Side-chain swaps in a nanobody against GroES

The target is the co-chaperonin GroES from the Terrabacteria group: MIRPLEDYVVLSVKKEEKTTVSGIILATEDKDKPAMGKVISIGPKVENIKVNDEVIYQSYAGTKVKLDEVEYLLVQSKNILAIVEK

The starting nanobody, numbered sequentially along its chain, is: DVQLVESGGGLVQPGGSLRLSCAASGDTRRIVQMGWYRQAPGKQRELVATINRGGTADYADSVKGRFTISRDNAKNTVYLQMNSLRPEDTAVYYCNALSIGEGALYYDYWGQGTLVTVSS

A model of the two together, with the target as the first chain:
Amino acid sequence: MIRPLEDYVVLSVKKEEKTTVSGIILATEDKDKPAMGKVISIGPKVENIKVNDEVIYQSYAGTKVKLDEVEYLLVQSKNILAIVEK
Amino acid sequence: DVQLVESGGGLVQPGGSLRLSCAASGDTRRIVQMGWYRQAPGKQRELVATINRGGTADYADSVKGRFTISRDNAKNTVYLQMNSLRPEDTAVYYCNALSIGEGALYYDYWGQGTLVTVSS
Repeated sequence: MIRPLEDYVVLSVKKEEKTTVSGIILATEDKDKPAMGKVISIGPKVENIKVNDEVIYQSYAGTKVKLDEVEYLLVQSKNILAIVEK
Repeated sequence: DVQLVESGGGLVQPGGSLRLSCAASGDTRRIVQMGWYRQAPGKQRELVATINRGGTADYADSVKGRFTISRDNAKNTVYLQMNSLRPEDTAVYYCNALSIGEGALYYDYWGQGTLVTVSS
């Protein structure tokens, strides 16, 4: 398990649907497109974001880290654009 | 390919206690968080408590100080100790496991639920 420092947030990524009309799955990458994720852990300086929040973040702003077969995304809180309200 | 089995629900008087258990089986190596949600009739399912792989717990405000989540890593089992129970705690309690795979993609797994009724 990763414990983020300062204003870093550990995210997981929400699966994006990429289905064509015929059922053929097209893998598309839009590196400028914001993405959605779930907050796994927050650093001590993070404000207004909680564990388990669903968030919108800048898709290429983070660093992926693999530990014990789990892949995490570390993102500074400034690159988290919004919290998805219920 | 993760299976969750809850147990420990039942009928209890106000002020009483119950302990819920949830055992995970199957592909448990990628589970990073387990927890409990509850759903009362006519209401949305709400978060009660979570515990991550490192043992850090988080609680809903409505249960802080009364409920304690814990984890037995050797058994892939989480527990919810519920003390000072109130009628408002009446709900179906669901175990949840959060797994993270390739590409940091997350997957939620859910148990079948166990009913907790707090009534005189």

All structures and binding outcomes here are computed predictions, and none comes from an experiment.

The first variant pairs R53L in CDR2 with Y106K in CDR3, and it is far inferior to the starting design by the score. Originally, the binder's Arg53 rests on the target's Met1, while its Tyr106 lies against the target's Ser12, Val13, Lys14 and Lys38 and forms a backbone hydrogen bond with Val13. The variant cannot be placed reliably on the target. A new lysine beside two target lysines may be repelled, but either swap could be responsible.

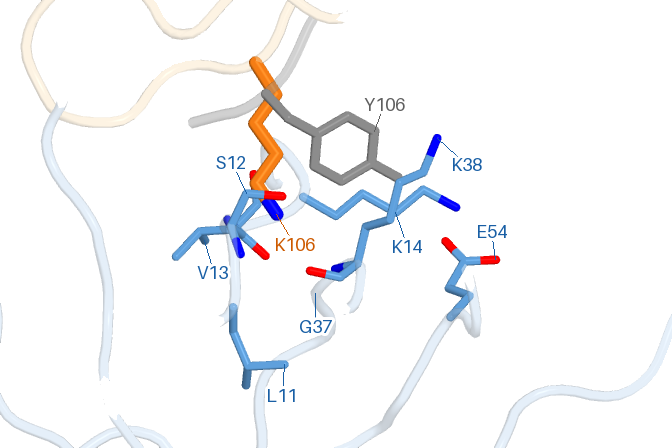
Y106K is overlaid on the earlier pose near target Ser12, Val13, Lys14 and Lys38, with the old side chain gray, the new one orange and target residues blue. Only one of the repeated predictions is pictured each time, with dashes for its possible hydrogen bonds; a bond that most other predictions lack is treated as absent in the text.

G54D, in CDR2, is superior by the score and becomes the current lead. The binder's Gly54 only grazes the target's Met1, whereas aspartate has a side chain to lay against it. Further off, the binder's framework joins in: Tyr37 hydrogen-bonds to target Lys38, and Leu47 meets target Asn52. Binder Asp108 loses its salt bridge to Lys38, so the gain may reflect a broader resettling of the interface.

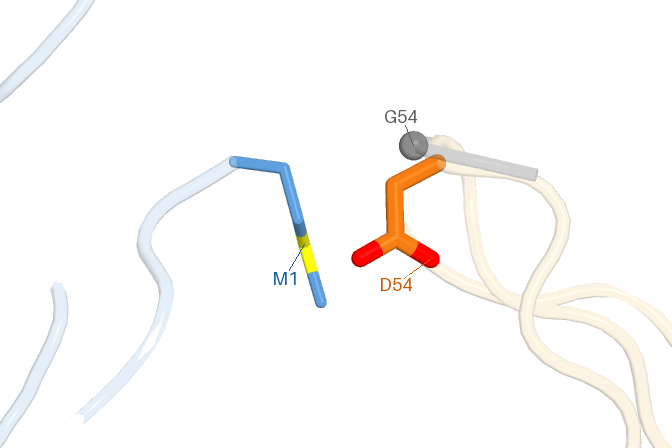
G54D is shown beside target Met1.

Combining R29G in CDR1 with A104D in CDR3 gives a far inferior score. In the current lead, binder Arg29 forms a salt bridge with target Glu69, and binder Ala104 pairs its backbone with target Val13. No dependable pose emerges for the variant. Aspartate may sit poorly near the target's hydrophobic Val13 and acidic Glu71, although its effect cannot be separated from losing the arginine.

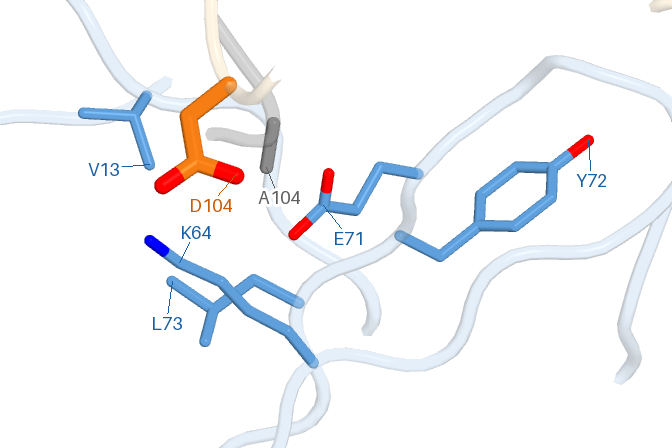
A104D is overlaid on the earlier pose among target Val13, Glu71, Tyr72 and Leu73.

Next come D58L in CDR2 and I100V in CDR3, together inferior by the score. Binder Asp58 hydrogen-bonds to target Asn52, while leucine only brushes that residue and Val51. The shorter valine keeps Ile100's contacts with target Ser12 and Val70 but no longer reaches Ile40. Both framework contacts also disappear, and the return of the Asp108 salt bridge and a new hydrogen bond from binder Tyr106 to target Glu54 evidently do not compensate.

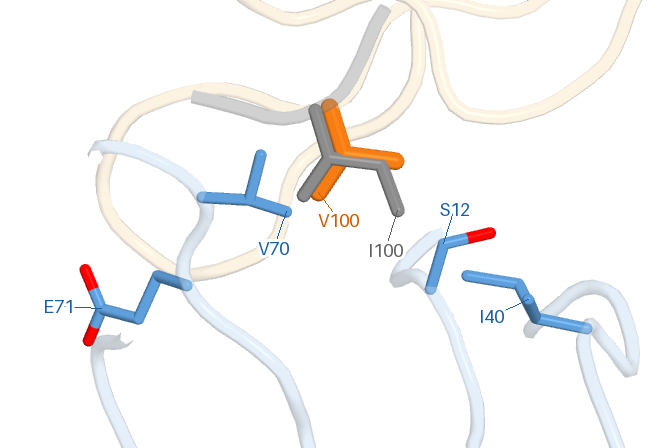
I100V is shown with target Ser12, Ile40 and Val70.

On its own, I100L scores as inferior to the current lead. Leucine is the same size as isoleucine but branches further from the backbone, and it trades the target's Ile40 for Tyr72. The binder's Leu98 picks up Ile40 and its Ala104 gains target Tyr72 and Leu73, while its Val32 loses target Val70. The contacts do not clearly explain the decline.

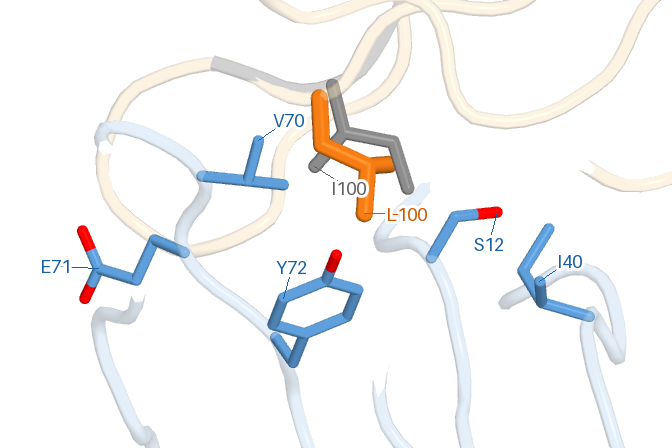
I100L is shown with target Ser12, Ile40, Val70 and Tyr72.

With R29W and D58Y, the score is about level, and the current lead stays. Tryptophan gives up the salt bridge to target Glu69 and hardly reaches Val70. Tyrosine exchanges the hydrogen bond to target Asn52 for nonpolar contact with Val51. A loss at one position may be masking a gain at the other.

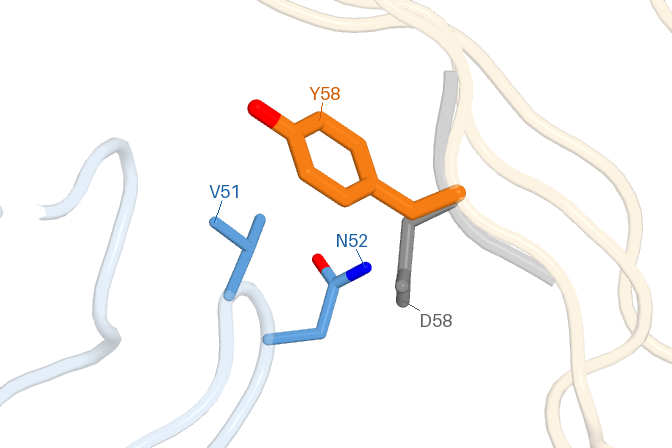
D58Y is shown beside target Val51 and Asn52.

R29L alone is inferior by the score. Leucine cannot pair with the charge of target Glu69 and only skims Val70. The likely cost is a nonpolar side chain left with little to cover where a polar one had a partner.

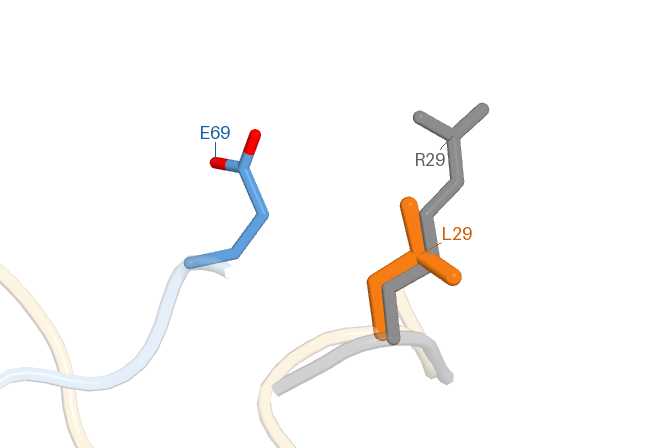
R29L is shown beside target Glu69.

The CDR3 swaps G103Y and L105Q produce a variant that is far inferior by the score. In the current lead, the backbone of binder Gly103 hydrogen-bonds to target Glu71, and binder Leu105 lies against target Val13 and Lys15. The prediction finds no convincing placement for the variant. Added bulk at one position and lost hydrophobic surface at the other are both plausible causes.

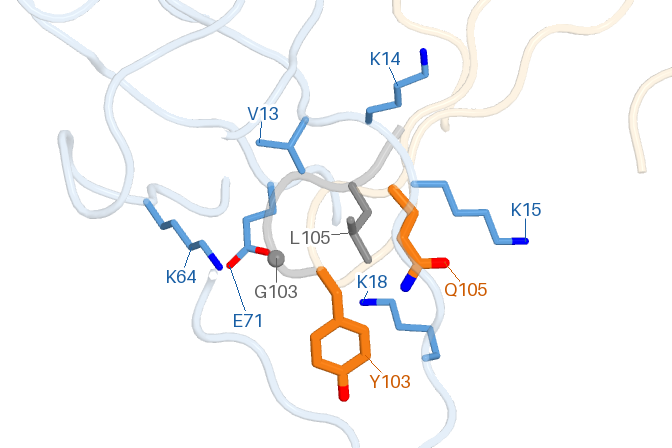
G103Y and L105Q are shown with target Val13, Lys15, Lys64 and Glu71.

D58F earns a superior score and is carried forward with G54D as the current lead. The binder gives up its hydrogen bond from this position to target Asn52 and sets a phenyl ring against Val51, while its Leu98 gains contact with target Ile40. A broad, rigid ring seems to be worth more here than the polar bond.

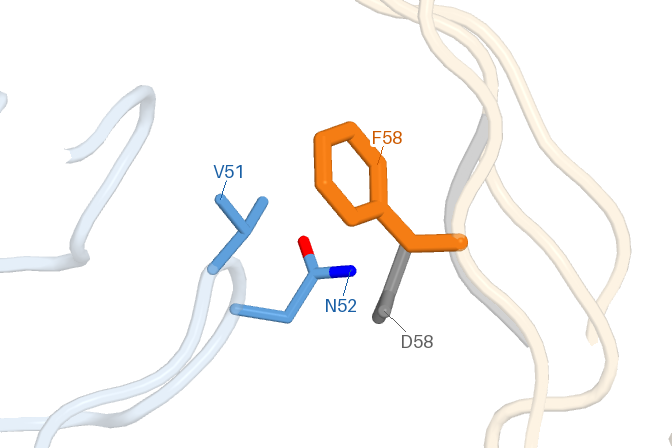
D58F is shown beside target Val51 and Asn52.

Tried in this new background, I100L is again inferior by the score. Leucine once more leaves target Ile40 for Tyr72, binder Ala104 also reaches Tyr72, and binder Val32 loses target Val70. The repeat suggests that isoleucine's shape suits these surroundings better.

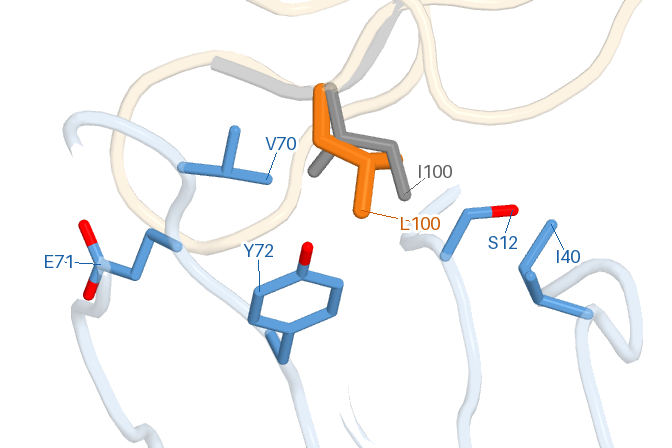
I100L is shown among target Ser12, Ile40, Val70 and Tyr72.

The score for V32F, in CDR1, is far inferior. The binder's small Val32 sits against target Val70, and with phenylalanine there the complex has no reliable pose. The ring is probably too large for this space.

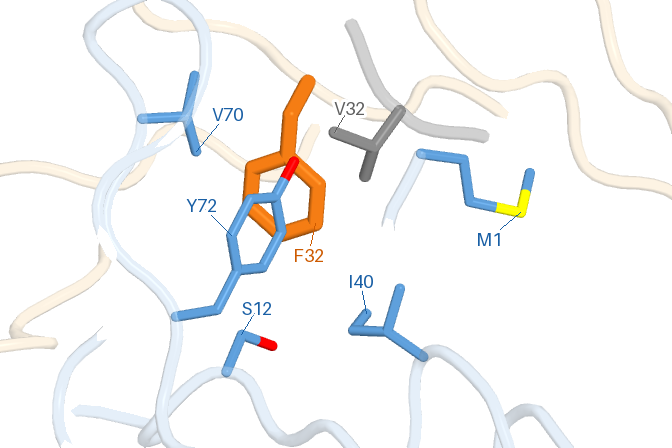
V32F is shown near target Ile40, Val70 and Tyr72.

R53K leaves the score essentially unchanged and is not kept. In the current lead, binder Arg53 only skims the target's Met1, Val70 and Tyr72, and lysine skims Met1 alone. Exchanging one long, positive side chain for another apparently matters little when the contact is so light.

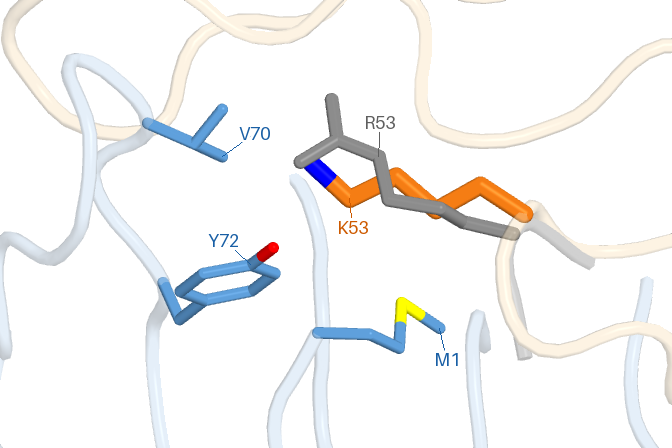
R53K is shown with target Met1, Val70 and Tyr72.

By itself, G103Y is far inferior by the score. The backbone hydrogen bond to target Glu71 survives, so the contacts do not explain the drop. Glycine permits backbone angles that other residues resist, and the loop may need that freedom. This swap alone could account for the earlier result with L105Q.

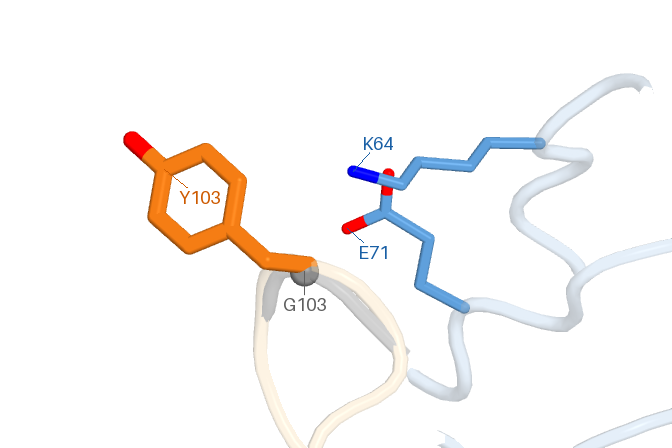
G103Y is shown beside target Lys64 and Glu71.

F58M yields an inferior score. Methionine still lies against target Val51, but the binder's Tyr37 loses its hydrogen bond to target Lys38, and its Leu98 loses target Ile40. A flexible chain may brace this side of the interface less well than a ring, so hydrophobicity alone seems insufficient.

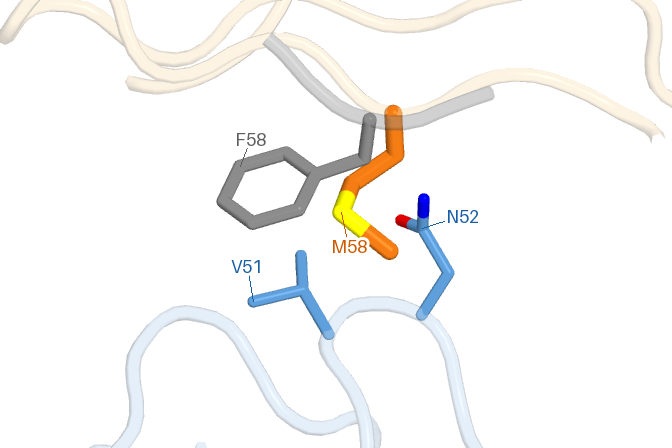
F58M is shown beside target Val51 and Asn52.

For A104L, the result is far inferior by the score. Binder Ala104 pairs its backbone with target Val13, and the leucine variant has no trustworthy pose. Since aspartate here also accompanied a lost pose, the simplest inference is that the close backbone approach leaves room only for a small side chain.

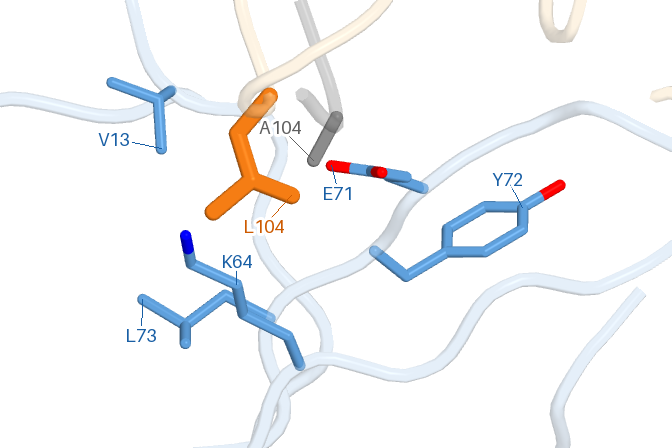
A104L is shown among target Val13, Glu71, Tyr72 and Leu73.

I100L together with Y106Q is superior by the score, and both swaps enter the current lead. Glutamine keeps tyrosine's backbone bond to target Val13 and its contact with Ser12 and Lys38, gives up side-chain contact with Val13 and Lys14, and adds a hydrogen bond to Ser12. Leucine again trades target Ile40 for Tyr72, while binder Ala104 gains target Tyr72 and Leu73 and binder Val32 loses target Val70. Because I100L alone is inferior in the same background, Y106Q appears to make the difference, though it may depend on the leucine to do so.

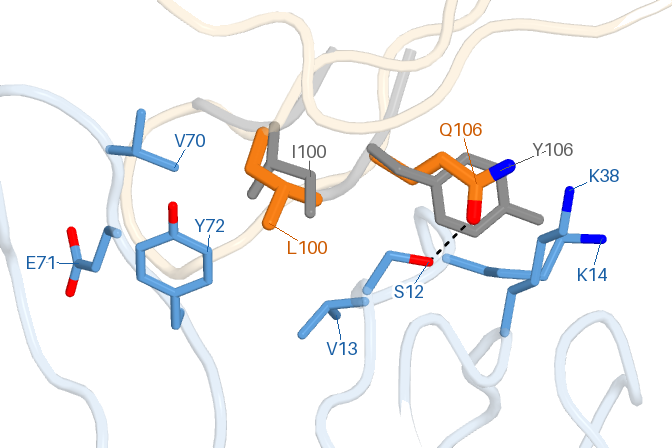
Y106Q and I100L are shown with target Ser12, Val13, Lys38, Val70 and Tyr72.

R29N is comparable by the score, so the current lead keeps arginine. Asparagine loses the salt bridge and makes only glancing contact with target Glu69 and Val70. The bridge therefore looks dispensable in this background, and a small polar residue may tolerate the position better than leucine did.

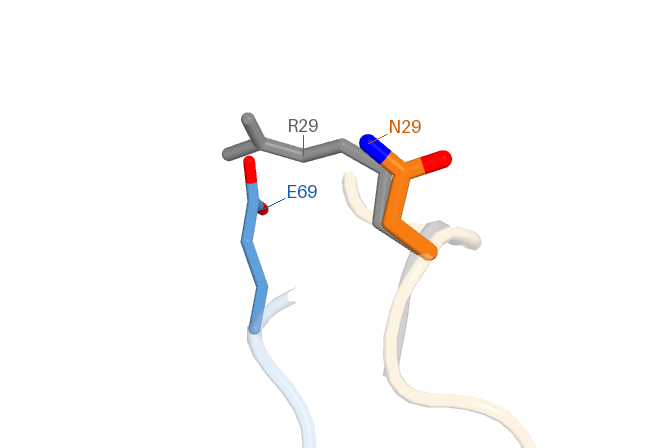
R29N is shown beside target Glu69.

The best design overall carries G54D, D58F, I100L and Y106Q. It is far superior to the start by the score, and its interface is predicted with confidence.

Its sequence is: DVQLVESGGGLVQPGGSLRLSCAASGDTRRIVQMGWYRQAPGKQRELVATINRDGTAFYADSVKGRFTISRDNAKNTVYLQMNSLRPEDTAVYYCNALSLGEGALQYDYWGQGTLVTVSS

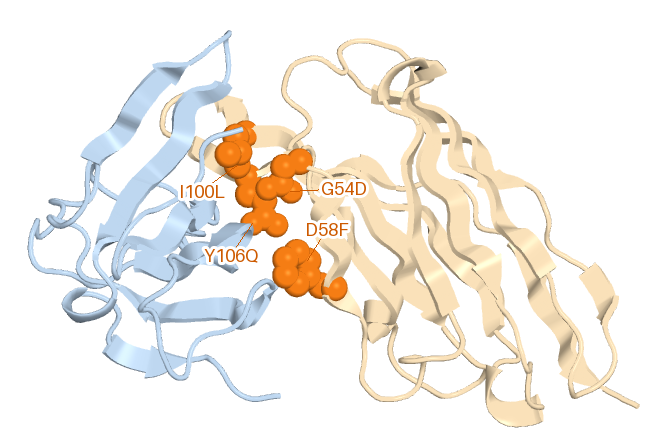
The whole final complex is shown with the target pale blue, the binder pale orange and the side chains that differ from the start as orange spheres.

Against this target, the predictions favor a CDR3 that lies close along the target's strands, with backbone bonds from binder positions 104 and 106 to target Val13 and from position 103 to target Glu71. That stretch does best with glycine at 103, alanine at 104 and a neutral glutamine at 106 that hydrogen-bonds to target Ser12. Aliphatic side chains at binder positions 98, 100 and 105 cover the target's Ile40, Val70, Tyr72 and Val13, with leucine at 100 favored only alongside Gln106.

In CDR2, the predictions favor aspartate at 54 against target Met1 and phenylalanine at 58 against target Val51. The binder's Gln33 and Tyr37 supply hydrogen bonds to target Lys38, and its Arg29 and Arg30 pair with target Glu69, though position 29 also accepts asparagine and position 53 accepts lysine. The swaps to avoid are bulky side chains at binder positions 32, 103 and 104, leucine at 29, and methionine in place of the ring at 58.